The site on this phosphopantetheine-binding protein from Streptomycetaceae posed a mixed chemical problem. Its helices set glutamates beside small patches of leucine and alanine, while an adjoining loop carried histidine, arginine and lysine. An antibody Fv had to cover the nonpolar surface while accommodating charges of both signs.

Target: MSQGQLSNSAERPVEEVAELWTALLHRKSVPHDVSFIELGGDSLLIIALLEEIEGRFGVYLEAEEVLEDLTVTGIATAIAGARQAG

Starting Fv: VH: EVQLVESGGGLVQPGGSLRLSCAASGFTFRFSLMNWVRQAPGKGLEWVGEIWSATPSATTHYAESVKGRFTISRDDSKNSLYLQMNSLKTEDTAVYYCARFPPGTGIGGPSIYNMAPWGQGTTVTVSS VL: DIVMTQTPLSLSVTPGQPASISCKSSQSLQDFYGDTFLNWVLQKPGQSPQRLIYEVSKRDSGVPDRFSGSGSGTDFTLKISRVEAEDVGVYYCMQMLTLTTFGQGTKLEIK

Backbone model:
Amino acid sequence: MSQGQLSNSAERPVEEVAELWTALLHRKSVPHDVSFIELGGDSLLIIALLEEIEGRFGVYLEAEEVLEDLTVTGIATAIAGARQAG
Amino acid sequence: EVQLVESGGGLVQPGGSLRLSCAASGFTFRFSLMNWVRQAPGKGLEWVGEIWSATPSATTHYAESVKGRFTISRDDSKNSLYLQMNSLKTEDTAVYYCARFPPGTGIGGPSIYNMAPWGQGTTVTVSS
Amino acid sequence: DIVMTQTPLSLSVTPGQPASISCKSSQSLQDFYGDTFLNWVLQKPGQSPQRLIYEVSKRDSGVPDRFSGSGSGTDFTLKISRVEAEDVGVYYCMQMLTLTTFGQGTKLEIK
Repeated sequence: MSQGQLSNSAERPVEEVAELWTALLHRKSVPHDVSFIELGGDSLLIIALLEEIEGRFGVYLEAEEVLEDLTVTGIATAIAGARQAG
Repeated sequence: EVQLVESGGGLVQPGGSLRLSCAASGFTFRFSLMNWVRQAPGKGLEWVGEIWSATPSATTHYAESVKGRFTISRDDSKNSLYLQMNSLKTEDTAVYYCARFPPGTGIGGPSIYNMAPWGQGTTVTVSS
Repeated sequence: DIVMTQTPLSLSVTPGQPASISCKSSQSLQDFYGDTFLNWVLQKPGQSPQRLIYEVSKRDSGVPDRFSGSGSGTDFTLKISRVEAEDVGVYYCMQMLTLTTFGQGTKLEIK
């Protein structure tokens, strides 16, 4: 990566999404490629997750999009895609 | 920039109570695992306790030396962390720091993940 | 509780010479996913503590590359390749796998 410049993957807010994962799951770190559900997330926490994404990133992700790849990486990619379309 | 500012320290007698506050800014406080750490005069650092994000539940844990006497709470609407100290002992004399311990970012985590400088601390002196 | 043991507890080093601090935990600090929860914290004289190294070997922003961390499992090392006057202070290893525990601290002085 160039100094002071982000790559295409850096438009994905991976760190911010990972922070949200750790907050909702009460973990001190999370793998970025493991499902929220596998890490112990339930339907109520998924609702909280979607609310935080809308509030923090200003995007609305449809449930179908979210369930397609419910990982830190998957959600960060979906947010980046939604920001580009907006 | 991340800032943590502790307040509420002072002189109290053994058996007394005191409430410390920590005002936070520069990060998403409601997501953060927050901690209290203390340092007695001339001694090393001692972890006091933690409080997790309020969602799903603001779970707390304490060092054995303070369990049952100290209570950690948070007010996310005010970006504030609290330490209620009851039944104080002379051994509780210390500088008290609040701290955010940032989560691990996994492989390739970028530099925005950091632990801000701890606050300046607030001094509690328990003496008769 | 995970016990953290540092050696030495005190170090006196000539400027420009290397320093090495050992930290041993009473149990592995690695979680199921392979993350290791070992940090190094420095408290300079008259200052609040600050983190230097996280996840064993990753330097925080602004930390000089003369500082390096290494180790795995239960045995960890902080090295300073060339000690400078500004490096004086007390160094703590810190685990956060299960709750949080600090080592006793290693005081680094210039001789």

Every structure and outcome described here came from computation, and none was measured. Antibody residues are marked HC (heavy chain) or LC (light chain), unmarked residues are the target's, and numbering is sequential along each chain. Each mutant was compared with its parent, the best design up to that point.

## Mutant 1

Changing HC phenylalanine 31 to methionine and HC serine 53 to histidine had a strongly negative predicted effect. HC Met31 still lay against Leu20, Ala23 and Glu52. HC His53 added packing on Ala23 and Leu24, but HC Thr55 lost Leu24, and HC Pro56 lost His26 and Leu45. The larger side chain may have displaced its neighbours, although the methionine could also have contributed.

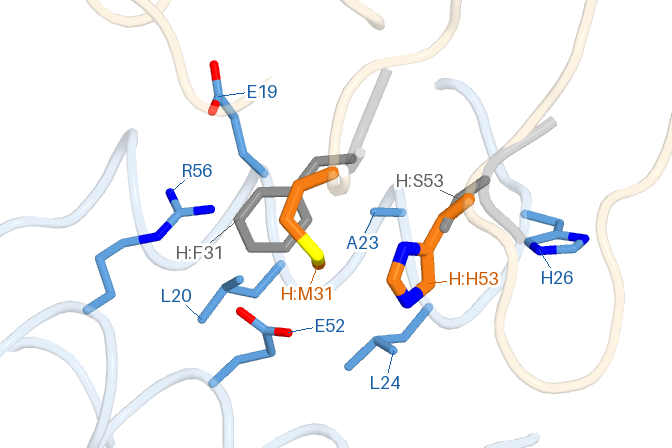
HC phenylalanine 31 to methionine and HC serine 53 to histidine near Ala23, His26 and Glu52, with old side chains gray, new ones orange and target residues blue. The close-ups each come from a single predicted structure, whose polar contacts are dashed; the discussion ignores those that don't recur across predictions.

## Mutant 2

For HC phenylalanine 31 to tyrosine with HC glycine 104 to alanine, the predicted effect was positive, and both were carried forward. The tyrosine kept the ring's packing, extended it to Glu19 and Arg56, and hydrogen-bonded to Glu52. A hydroxyl plausibly suited this nonpolar patch with its charged rim. HC Ala104 preserved the backbone hydrogen bond to Lys28 and may have stiffened its loop, so the credit could not be assigned.

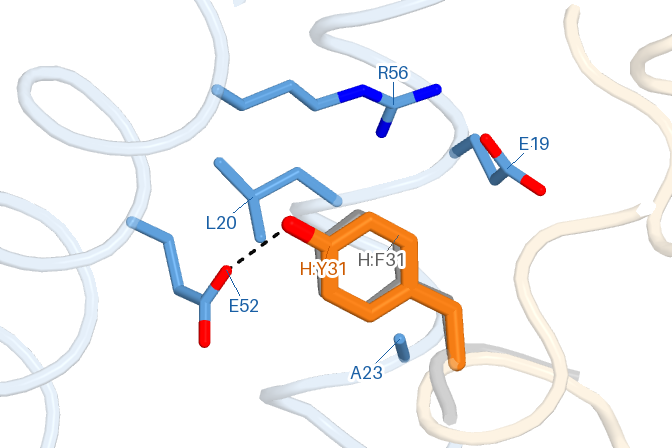
HC phenylalanine 31 to tyrosine among Glu19, Leu20, Ala23, Glu52 and Arg56.

## Mutant 3

HC arginine 30 to proline and HC serine 57 to lysine gave a negative predicted effect. The proline gave up the salt bridge to Glu52, while HC Lys57, like the serine, only grazed His26. Farther away, HC Ser111 and HC Tyr113 lost contacts with Glu15. Proline's restricted backbone may have mattered as well as the missing charge.

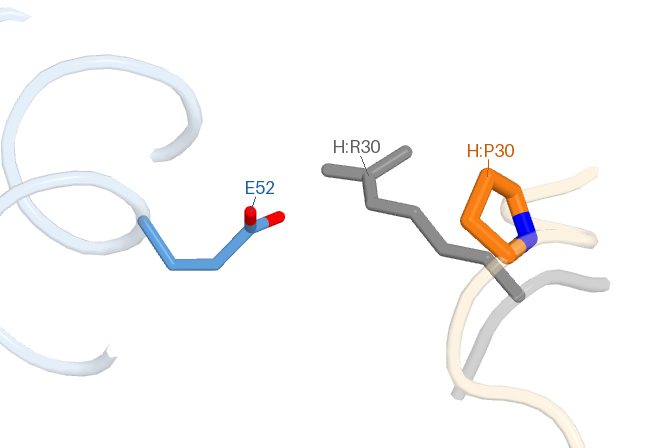
HC arginine 30 to proline beside Glu52.

## Mutant 4

With HC serine 111 to asparagine and LC phenylalanine 37 to methionine, the predicted effect was negative. The serine had hydrogen-bonded to Glu15, whereas the longer asparagine found no stable partner, and HC Tyr113 also came away from that glutamate. LC Met37 still touched Lys28, but HC Thr59 lost its hydrogen bond to His26, suggesting a looser fit on both helix and loop.

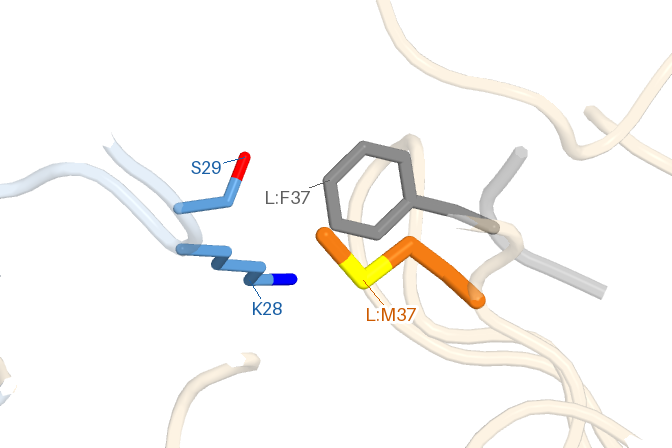
LC phenylalanine 37 to methionine near Lys28 and Ser29.

## Mutant 5

Pairing HC tyrosine 31 to asparagine with HC serine 111 to asparagine had a negative predicted effect. HC Asn31 hydrogen-bonded to Glu52 and Arg56 but packed only on Ala23. Since HC Asn111 kept the bond to Glu15 this time, the missing ring was the likelier cause: polar contacts apparently could not make up for broad aromatic coverage.

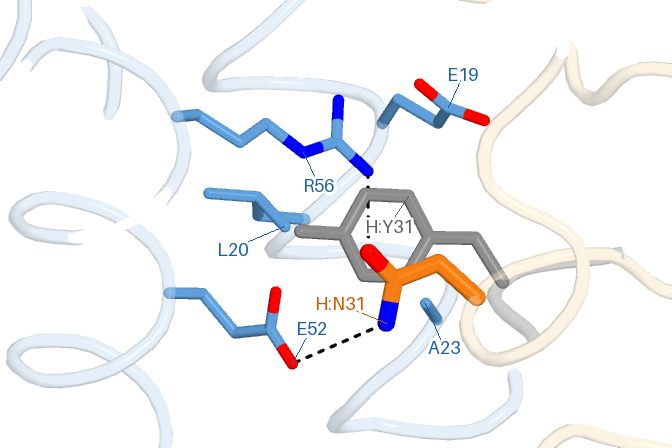
HC tyrosine 31 to asparagine with Leu20, Ala23, Glu52 and Arg56.

## Mutant 6

HC arginine 30 to glutamine came with HC arginine 100 to lysine, and the predicted effect was strongly negative. Their respective salt bridges to Glu52 and Glu19 both disappeared, and a new one between HC Glu50 and Lys28 did not compensate. Lysine retained the charge, so holding Glu19 probably depended on arginine's reach and broad guanidinium group.

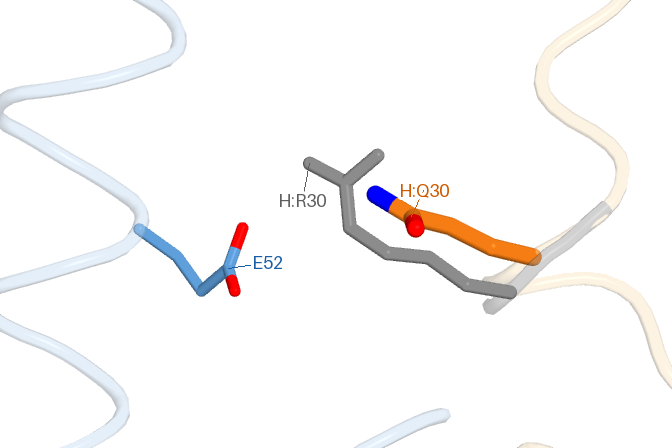
HC arginine 30 to glutamine beside Glu52.

## Mutant 7

The replacements HC asparagine 114 to lysine and LC phenylalanine 37 to glutamine produced a large negative predicted effect. HC residue 114 remained at the fringe of Glu15. The clearer change was at Lys28, which lost its packing against LC residue 37, LC Met96 and HC Pro103. Much of a lysine side chain is hydrocarbon, and a polar amide was probably a poor cover for it.

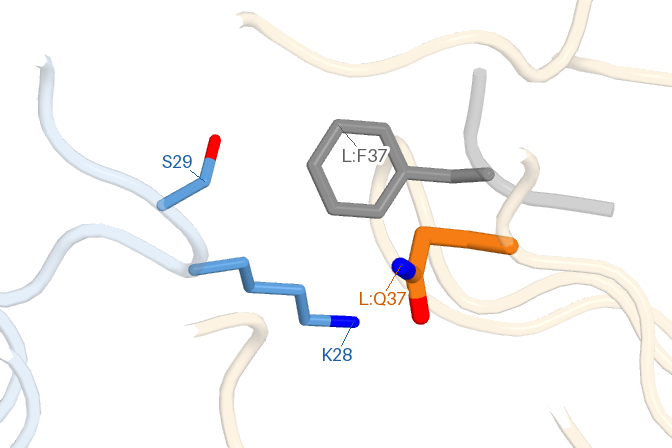
LC phenylalanine 37 to glutamine near Lys28 and Ser29.

## Mutant 8

HC threonine 55 to leucine and LC aspartate 35 to valine had a positive predicted effect, making this mutant the parent. The leucine kept the backbone hydrogen bond to His26 and packed on Glu52 in place of Leu24. The valine exchanged a hydrogen bond to Ser29 for packing, and HC Ala104 and LC Phe37 also closed on that serine. Nonpolar side chains may have been cheaper to bury here, though neither replacement was tested alone.

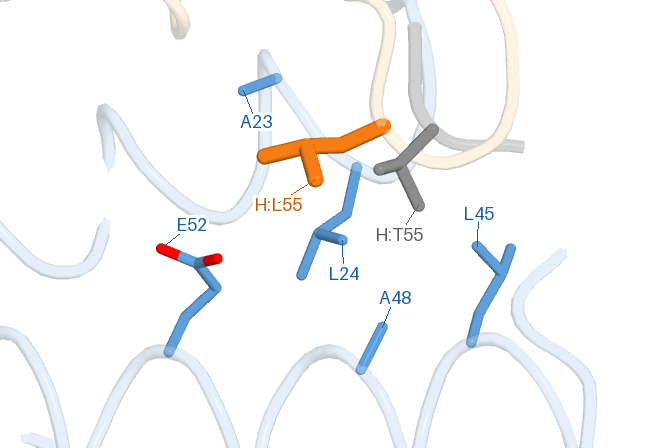
HC threonine 55 to leucine near Leu24, Leu45 and Glu52.

## Mutant 9

For HC serine 53 to arginine with LC leucine 99 to tryptophan, the predicted effect was strongly negative. The arginine gained packing on Leu24 and a salt bridge to Glu52, and the tryptophan kept the backbone bond to Lys28. Against that, HC Leu55 lost Glu52 and LC Tyr33 lost Leu39. Crowding was possible, but the contacts did not explain so large a penalty.

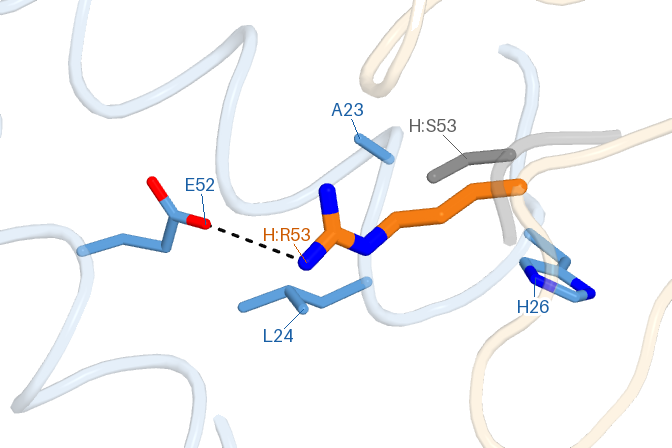
HC serine 53 to arginine among Ala23, Leu24, His26 and Glu52.

## Mutant 10

Changing HC tyrosine 31 to tryptophan and HC threonine 105 to serine had an essentially neutral predicted effect, so the parent stayed. The indole reproduced the tyrosine's contacts, including the Glu52 hydrogen bond, and reached Glu16. The serine, lacking a methyl group, lost Ala18 but kept the backbone bond to His32. Either aromatic hydrogen-bond donor seemed acceptable at HC position 31.

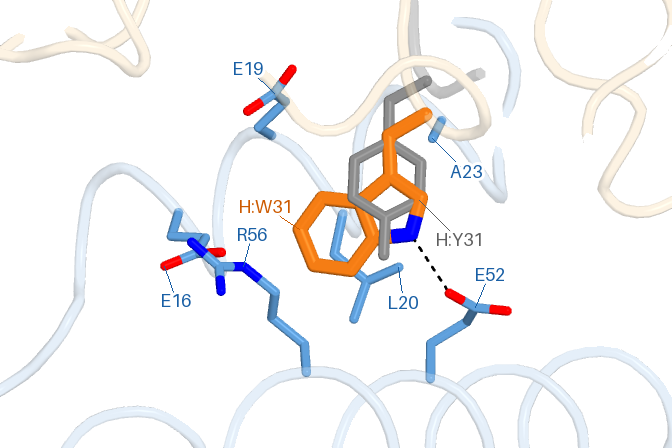
HC tyrosine 31 to tryptophan with Glu16, Leu20, Ala23 and Glu52.

## Mutant 11

HC serine 53 to leucine together with HC serine 111 to lysine gave a strongly negative predicted effect. In the parent, the first serine sat against Ala23 with a backbone bond to His26, and the second bonded to Glu15. The mutant could not be placed reliably, leaving no new contacts to interpret. As in mutants 1 and 9, enlarging HC Ser53 accompanied a steep decline.

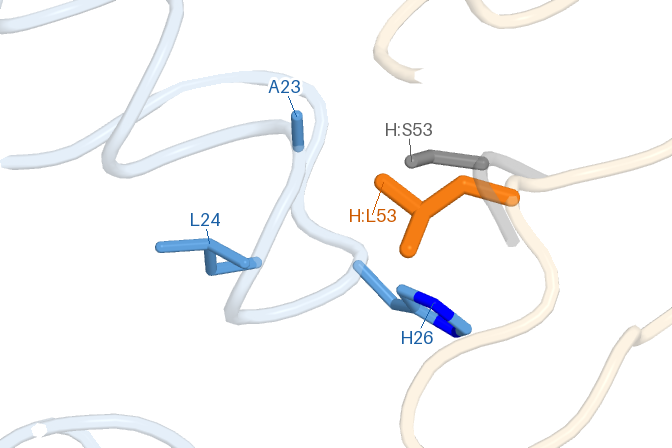
HC serine 53 to leucine near Ala23, Leu24 and His26.

## Mutant 12

With HC arginine 30 to phenylalanine and LC aspartate 31 to proline, the predicted effect was sharply negative. Neither new side chain could supply the original polar interaction, a salt bridge to Glu52 and a hydrogen bond to Ser29 respectively. Proline might also have distorted its loop, but the modelled complex was too uncertain to tell.

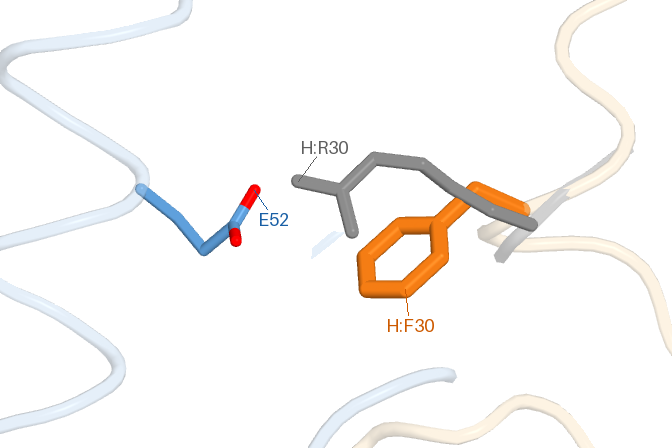
HC arginine 30 to phenylalanine beside Glu52, superimposed on the parent's pose.

## Mutant 13

HC tyrosine 31 to isoleucine and LC aspartate 31 to threonine had a large negative predicted effect. No dependable binding arrangement emerged. Isoleucine lacked the ring that had covered Leu20 and Ala23 and the hydroxyl for Glu52. This mutant also shared with the previous one the removal of LC Asp31, a partner of Ser29, so either replacement could have been responsible.

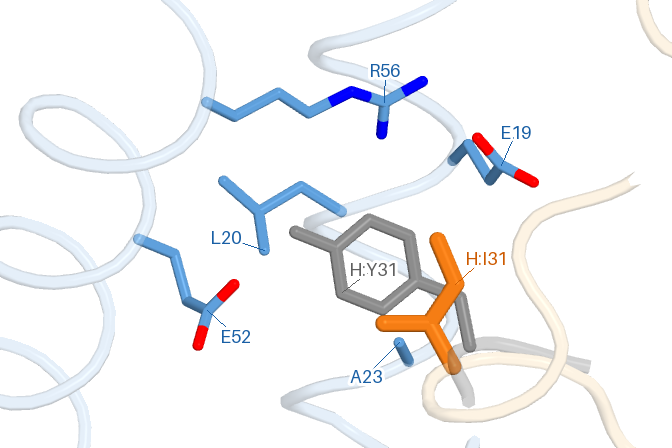
HC tyrosine 31 to isoleucine near Leu20, Ala23 and Glu52, overlaid on the parent's pose.

## Mutant 14

For HC arginine 30 to asparagine with HC leucine 33 to methionine, the predicted effect was about neutral, and neither was retained. The Glu52 salt bridge vanished, while the methionine settled against Lys28, which the leucine had only brushed. Either the bridge was dispensable or the new packing offset its loss. That argued against blaming mutants 3, 6 and 12 on this bridge alone.

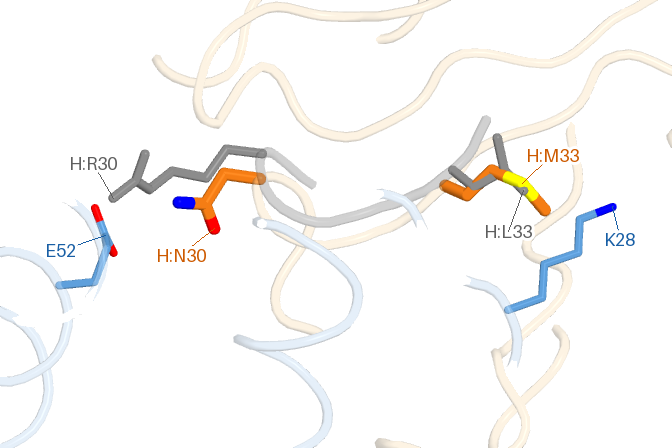
HC arginine 30 to asparagine and HC leucine 33 to methionine, with Glu52 and Lys28.

## Mutant 15

Combining HC tryptophan 52 to arginine with HC leucine 55 to tyrosine had a strongly negative predicted effect. The tryptophan had spanned His26, Arg27 and Lys28, and the leucine had rested on Glu52. A positive charge facing that basic loop could have been repelled, or the tyrosine could have been too bulky. The mutant's position on the target was too poorly defined to decide.

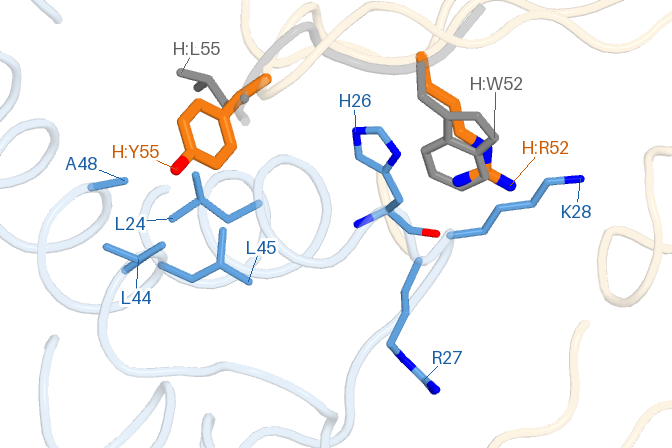
HC tryptophan 52 to arginine and HC leucine 55 to tyrosine near Leu24, His26, Arg27 and Lys28, placed in the parent's pose.

## Mutant 16

HC glycine 106 to aspartate and LC leucine 99 to histidine had no appreciable predicted effect, and the parent was kept. The aspartate made fuller contact with His32, while HC Ala104 lost Ser29. The histidine preserved the hydrogen bond to Lys28, as tryptophan had, consistent with a backbone interaction that depended little on the side chain.

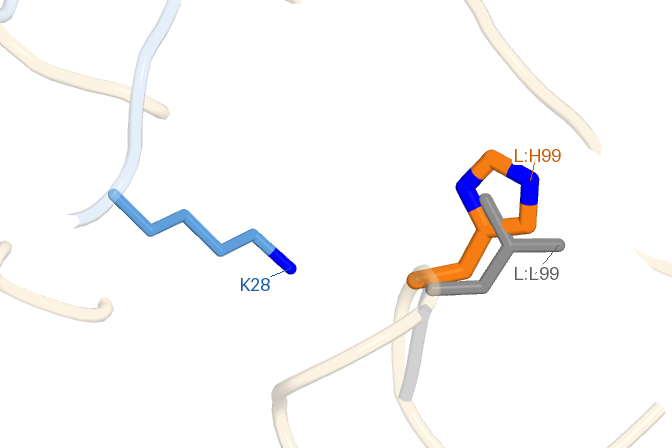
LC leucine 99 to histidine beside Lys28.

## Mutant 17

With HC serine 57 to glycine and HC tyrosine 113 to valine, the predicted effect was positive, and both were kept. The glycine remained marginal to His26. The valine still packed on Glu15 and Glu19 but gave up Glu16, hydrogen bond included. HC Thr59, HC Pro103 and HC Thr105 gained packing on His26, Glu19 and Glu15 respectively, while some contacts with Leu45, Lys28 and Ser29 lapsed. The loops may have settled more comfortably, but the contacts gave no clear explanation.

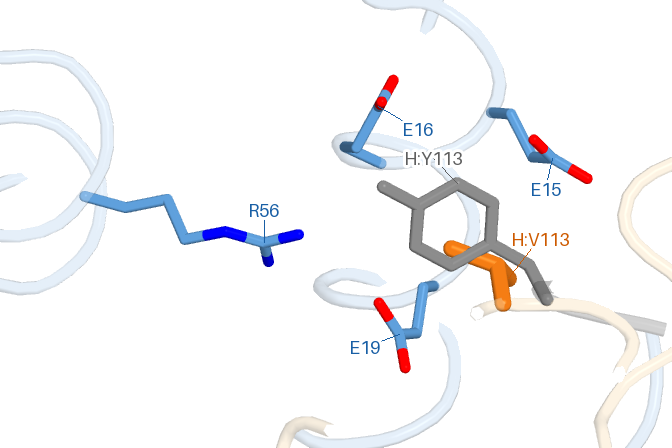
HC tyrosine 113 to valine among Glu15, Glu16, Glu19 and Arg56.

## What the predictions favored

Mutant 17 was the best design overall, predicted to be far better than the start, with a confidently modelled interface. It carried HC Tyr31, HC Leu55, HC Gly57, HC Ala104, HC Val113 and LC Val35.

Final Fv: VH: EVQLVESGGGLVQPGGSLRLSCAASGFTFRYSLMNWVRQAPGKGLEWVGEIWSALPGATTHYAESVKGRFTISRDDSKNSLYLQMNSLKTEDTAVYYCARFPPATGIGGPSIVNMAPWGQGTTVTVSS VL: DIVMTQTPLSLSVTPGQPASISCKSSQSLQDFYGVTFLNWVLQKPGQSPQRLIYEVSKRDSGVPDRFSGSGSGTDFTLKISRVEAEDVGVYYCMQMLTLTTFGQGTKLEIK

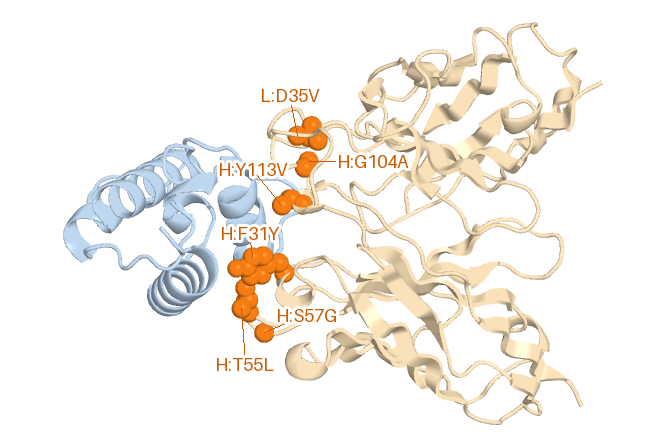
The final complex, with the target pale blue, the antibody pale orange and side chains differing from the start as orange spheres.

On the helices, the predictions favored an aromatic hydrogen-bond donor at HC position 31, covering Leu20 and Ala23 while reaching Glu52. They also favored HC Arg100 opposite Glu19 and the small, polar HC Ser111 at Glu15. The salt bridge from HC Arg30 appeared more negotiable.

On the basic loop, they favored aromatic cover from HC Trp52 and LC Phe37, backbone hydrogen bonds to His26, Lys28 and His32, and LC Asp31 as a partner for Ser29. Moderately sized aliphatic side chains suited HC positions 55 and 113 and LC position 35.

The changes to avoid were bulk at HC position 53, loss of the ring at HC positions 31 and 52 or LC position 37, and removal of HC Arg100 or LC Asp31. Because every mutant carried paired replacements, each of these preferences remained an inference.